Side-chain changes in a minibinder against a Brachyspira leucine-rich repeat protein

The target is a disease resistance R13L4/SHOC-2-like LRR domain-containing protein from Brachyspira, or possibly one domain of it.

Target sequence: MSNIKKLSIYCENLKQLPKEICNLINLKKLYIYCENLESLTNEIERLTNLEFIRIECENLKQLPKEIGNLINLKELSIYCKNLKSLTNEIEKLTNLESIHIECENLKQLPKEIHNLIKLKRFDIDCPNSENFPDGIAKLINLETIYIRNCNGKLNLQYLIGGIVKLNNLKSLYLDIE

The site covers the target's first strand and the neighboring sheet, where tyrosines lie among charged residues. The 63-residue binder meets it with two helices, a loop and a strand.

Starting binder: MELTTRDYRAIWRKLVKKLLKAARNGDGEAYEKYKDELIALLLEDDGDNDSDDFLVFVYIVNQ

This is the structural model for those sequences.
Amino acid sequence: MSNIKKLSIYCENLKQLPKEICNLINLKKLYIYCENLESLTNEIERLTNLEFIRIECENLKQLPKEIGNLINLKELSIYCKNLKSLTNEIEKLTNLESIHIECENLKQLPKEIHNLIKLKRFDIDCPNSENFPDGIAKLINLETIYIRNCNGKLNLQYLIGGIVKLNNLKSLYLDIE
Amino acid sequence: MELTTRDYRAIWRKLVKKLLKAARNGDGEAYEKYKDELIALLLEDDGDNDSDDFLVFVYIVNQ
């Protein structure tokens, strides 16, 4: 048990995960697929060695703010159809290299991402978001930008004007519908 | 053939659904097959070959 570094959790009909999964303090990677999950425990902050988290939970409506205490995260992947907000505490995850957000009903993306200076990959598919993060052009390490389902919410001229200054950019996908 | 992050996630989702179905139906042979395929997929995606550190939990709550 103390040597477990990777955990995959797959659930049906479970609304909450047992808090005891947070006793696996050596975890580096966590994958969760649980359609009926309604909350994630704030004890998640005990998993301080996490470098990767993937959450696909259709009924999850918010992330615990304690996710911002997982300061060793290098990848954050959120596929939560009915997620209503991403906590502003995501701005504390300054070691992130990849962020993937596919949240159909999310109305607000994090407004300030300029602290995420290590980001190499920015992949967003949030068709109902009312905003777009500020500061993406300041993230000089970006290699990949994937923005899908823009639906008229992006100021493309402003975005492209900033993006062309990114010297490490290798792949750009903008889905303009 | 190189797979993108979106390709790996799509395969992952399909395997997860098959694993959950096998667990729900009590099909132990299919369960072990899909569990092994999931572990192999996840190790390939991150380039890590150490499967001994990998734990899979499946929770099925009867209604």

All structures and outcomes here are computed, so each shift in binding is a prediction rather than a measurement. Each step is compared with the working design, the best variant up to that point.

1. What does F54D do to the binder's strand, where Phe54 rests against target Lys6 and Tyr31? Result: Predicted affinity falls sharply, and the model cannot place the binder reliably. Aspartate could attract the lysine, but probably cannot replace the ring's broad packing surface.

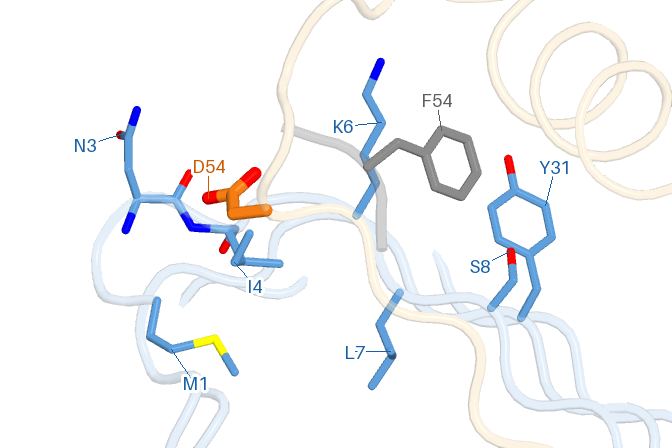
F54D overlaid on the earlier pose, with the old side chain gray, the new one orange and target residues, including Lys6 and Tyr31, blue. These views use one predicted model apiece and draw its polar contacts as dashes; the text follows the consensus of the predictions, so the two can differ.

2. Binder Tyr59 pairs its backbone with target Tyr10 and Glu12 and touches Cys11 and Leu14. How does Y59I fare? Result: The binder is far less likely to bind, by the model, and its position is uncertain. Isoleucine generally suits strands, so the likelier problem is the loss of the ring's reach.

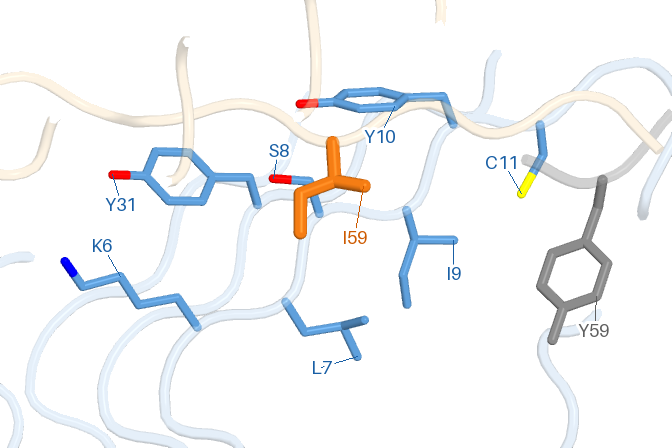
Y59I overlaid on the earlier pose, with target Ile9, Tyr10 and Cys11.

3. What follows from V58Y, at a binder strand position that lies against target Tyr10? Result: The change is computed to be strongly unfavorable, and no dependable complex emerges. Tyrosine may be too bulky for the space valine fills.

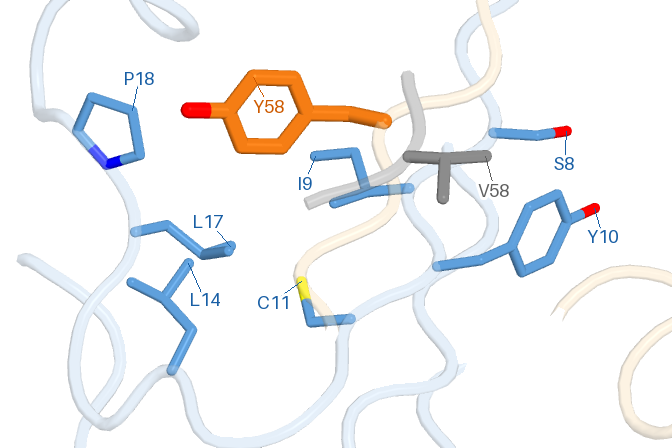
V58Y overlaid on the earlier pose, with target Ile9, Tyr10 and Cys11.

4. Trp12, in the binder's first helix, hydrogen-bonds to target Tyr10 and packs against it, Tyr33, Arg54 and Glu56. What does W12I do? Result: The modelled interaction gets weaker, with no clear binding arrangement. Isoleucine's side chain cannot make that hydrogen bond and probably covers too little of the sheet.

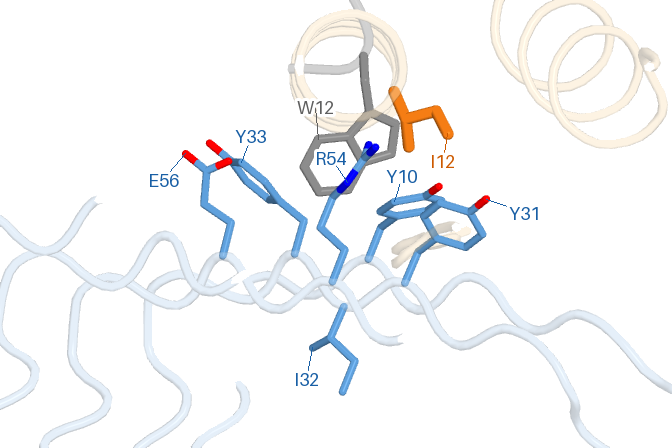
W12I overlaid on the earlier pose, with target Tyr10, Tyr33, Arg54 and Glu56.

5. How does Y59V fare, replacing the binder tyrosine that touches target Cys11 and Leu14? Result: Predicted affinity drops steeply, and the new contacts cannot be trusted. Together with step 2, this suggests that a short, branched side chain cannot stand in for the ring.

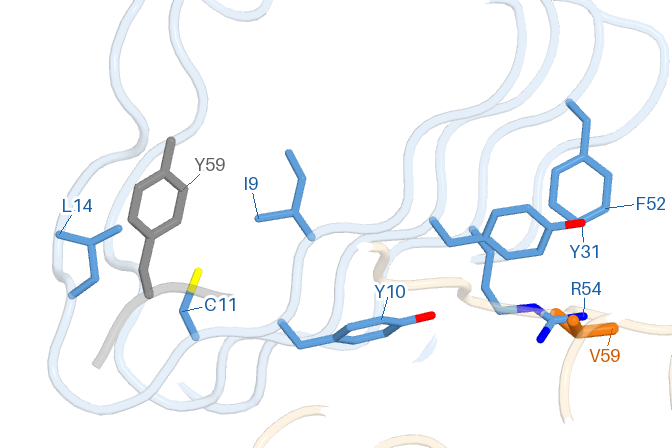
Y59V overlaid on the earlier pose, with target Tyr10, Cys11 and Leu14.

6. Leu55, in the binder's strand, makes backbone hydrogen bonds with target Lys6 and Ser8 and leans on Leu7. What comes of L55G? Result: It is predicted to be very harmful, leaving the binder without a settled position. Glycine removes the packing side chain and may make the strand too flexible to pair well.

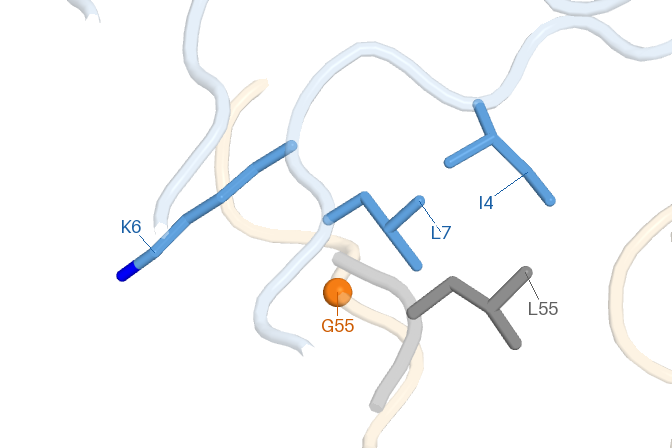
L55G with target Ile4, Lys6 and Leu7.

7. What does D46A do in the binder's second helix, where Asp46 lies against target Lys29 and forms a salt bridge with it? Result: Predicted affinity rises, and D46A enters the working design. Ala46 only grazes Lys29, while binder Asp50 gains a backbone hydrogen bond to target Lys6 and binder Leu20 loses contact with target Tyr33. The bridge may have been worth little, and alanine may steady the helix and ease repulsion in an acidic stretch.

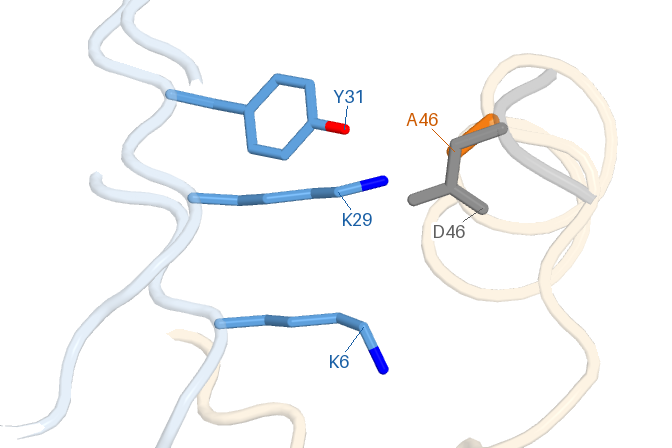
D46A with target Lys6, Lys29 and Tyr31.

8. Val16, in the binder's first helix, touches target Tyr10 and Tyr33. What is the effect of V16A? Result: It is predicted to be about neutral, and the working design keeps valine. Alanine still reaches both tyrosines, and binder Leu20 regains target Tyr33, so the extra bulk seems dispensable.

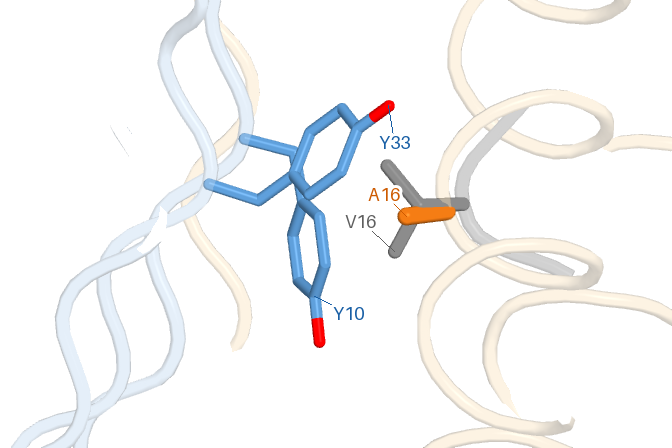
V16A with target Tyr10 and Tyr33.

9. Asp53, in the binder's loop, pairs its backbone with target Lys5 and Lys6, packing against the first and forming a salt bridge with the second. How does D53I fare? Result: The model makes binding less likely and offers no reliable structure. A branched, nonpolar side chain probably suits these lysines poorly.

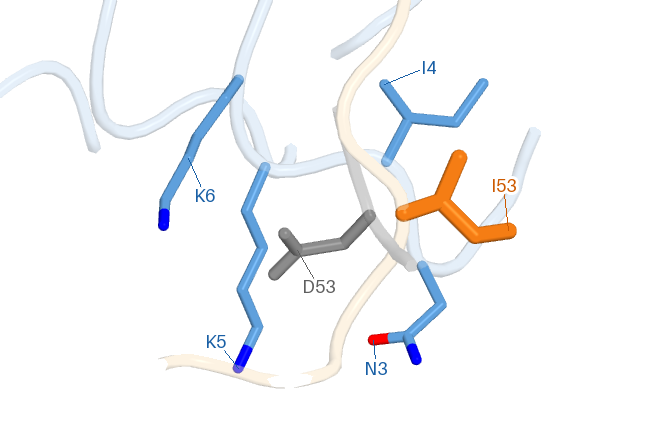
D53I with target Lys5 and Lys6.

10. What happens with D48Y, where the binder's loop forms a salt bridge with target Lys6? Result: The modelled interaction gets much weaker, and the binder's placement becomes doubtful. Losing the charge is a plausible cause, though the ring may also distort the loop.

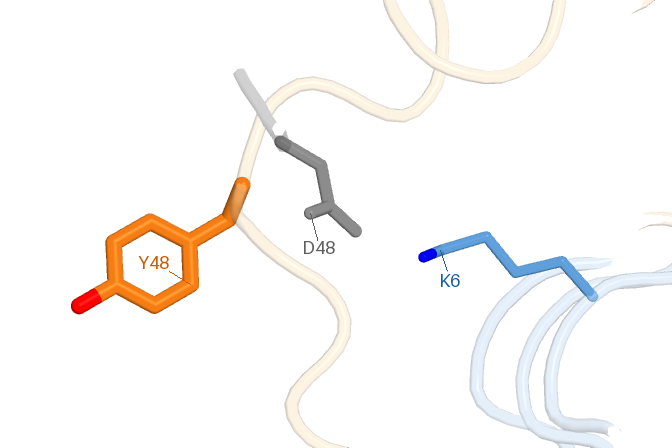
D48Y overlaid on the earlier pose, with target Lys6.

11. Phe57, in the binder's strand, contacts target Leu7, Ile9 and Ile21, and its backbone pairs with Ser8 and Tyr10. What does F57A do? Result: The change is computed to be favorable and is carried forward. Ala57 keeps the backbone bonds and gives up the packing. These contacts do not explain the gain.

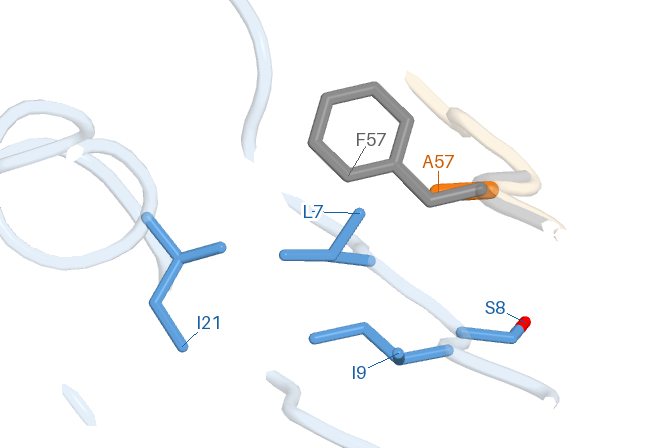
F57A with target Leu7, Ser8, Ile9 and Ile21.

12. How does L43D fare in the binder's second helix, where Leu43 rests on target Lys6? Result: Predicted affinity falls. Asp43 forms a salt bridge with Lys6, but binder Asp48 and Asp50 lose their bonds to that lysine, and binder Asp45 turns to it from target Arg54. The added charge appears to disrupt more pairing than it supplies.

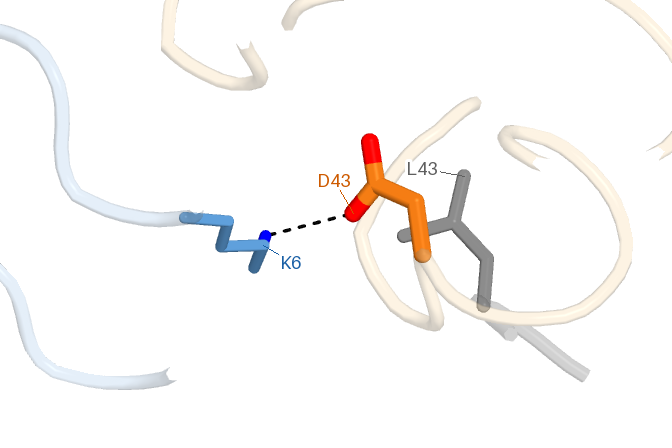
L43D with target Lys6.

13. Arg24, in the binder's first helix, forms a salt bridge with target Glu12. What follows from R24Y? Result: By the model, binding becomes far less likely, with no convincing docked arrangement. Tyrosine cannot supply the positive charge that probably secures this end of the helix.

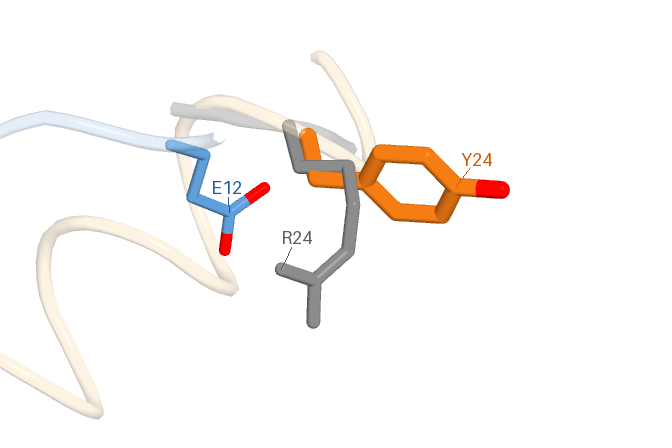
R24Y overlaid on the earlier pose, with target Glu12.

14. Arg9, in the same binder helix, forms salt bridges with target Glu56 and Glu102 and touches Tyr79. What does R9W do? Result: It is predicted to be harmful. Trp9 lies instead against target Tyr31, Phe52 and Arg54. That arginine loses its bridge to binder Asp45 and sits near the like charge of binder Arg13. These electrostatic costs seem to outweigh the new packing, which includes binder Leu20 against target Tyr33.

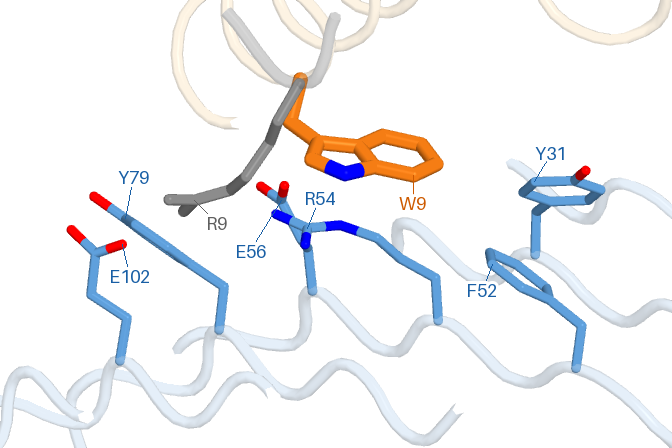
R9W with target Tyr31, Phe52, Arg54, Glu56, Tyr79 and Glu102.

15. What comes of D45E, where the binder's second helix makes a salt bridge with target Arg54? Result: The modelled interaction gets stronger, and the working design takes the change. Glu45 keeps the same bridge. Its longer reach may improve the geometry, and glutamate also tends to suit helices better than aspartate.

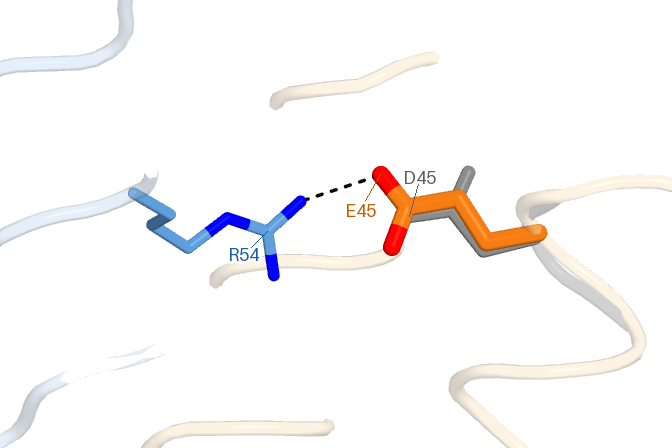
D45E with target Arg54.

16. Binder Val16 touches target Tyr10 and Tyr33, while binder Asp53 pairs its backbone with target Lys5 and Lys6 and forms a salt bridge with the latter. What do V16A and D53S do together? Result: Predicted affinity rises, and both are kept. Ala16 retains both tyrosines, and Ser53 preserves the backbone pairing, with a hydrogen bond replacing the bridge. Binder Arg13 and Lys17 gain contact with target Tyr33, as does binder Ala46 with target Lys29, while binder Leu20 and Ile60 lose their packing against target Glu12. The helices may settle more snugly. V16A was about neutral in an earlier design and D53S is untested alone, so neither can be given the credit.

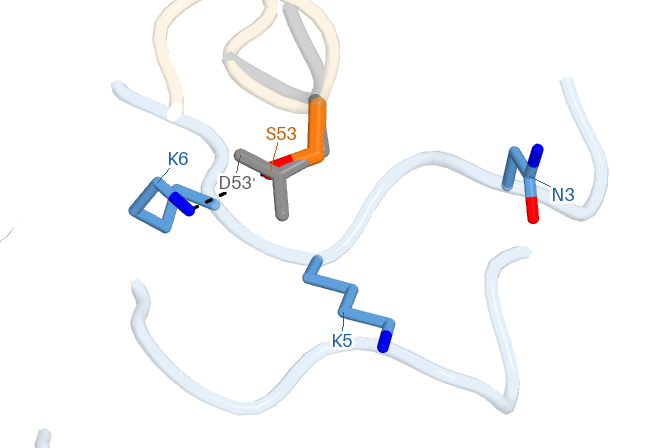
D53S with target Asn3, Lys5 and Lys6.

17. How does R9F fare, replacing the binder arginine that bridges target Glu56 and Glu102 and touches Tyr79? Result: The change is computed to be unfavorable. Phe9 lies against Glu56 and Tyr79 but makes no salt bridges. As with tryptophan, aromatic packing seems a poor trade for positive charge at this acidic patch.

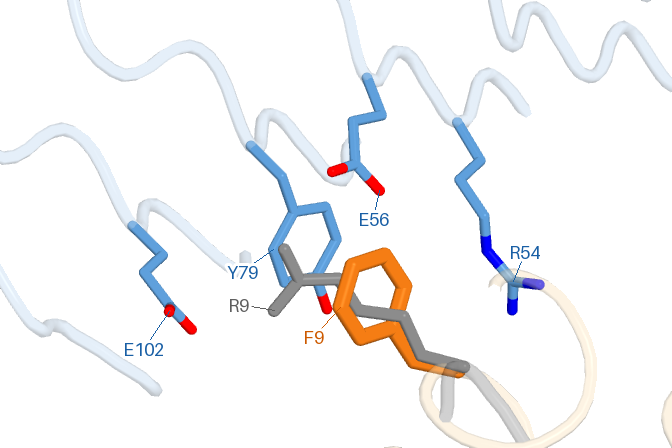
R9F with target Glu56, Tyr79 and Glu102.

The best design overall comes from step 16 and carries V16A, D45E, D46A, D53S and F57A. The model is confident of its interface and finds it far more likely to bind than the starting binder.

Final binder: MELTTRDYRAIWRKLAKKLLKAARNGDGEAYEKYKDELIALLLEEAGDNDSDSFLVAVYIVNQ

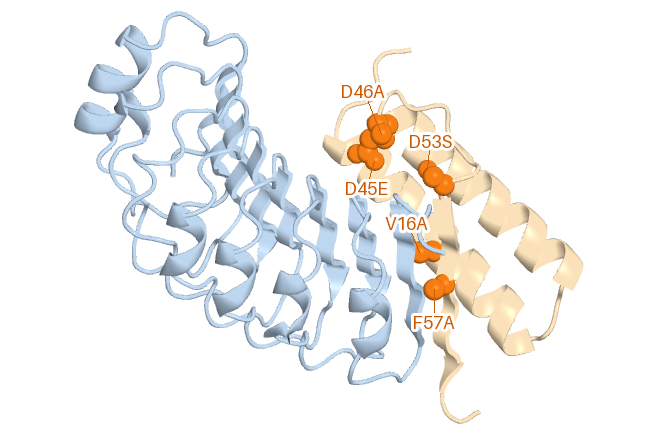
The final complex, with the target pale blue, the binder pale orange and side chains that differ from the start as orange spheres.

What does this target want from a binder? The predictions favor a strand paired along the target's backbone from Lys6 to Glu12, with aromatic rings at binder positions 54 and 59, leucine at 55 and a compact valine at 58. Alanine is preferred to phenylalanine at 57.

On the binder's first helix, they favor Trp12 over the target's tyrosines, a small side chain at 16, and arginines at 9 and 24 facing target glutamates. In the second helix and loop, they favor Glu45 opposite target Arg54, alanine at 46, and Asp48 and a small polar residue at 53 beside target Lys6.

The predictions argue against glycine at binder position 55, an acid at 54, a bulky ring at 58, and short, branched replacements at 12, 53 or 59. They also discourage trading the charges at 9, 24 or 48 for aromatic rings, or adding an acid at 43 to compete for a target lysine that already has partners.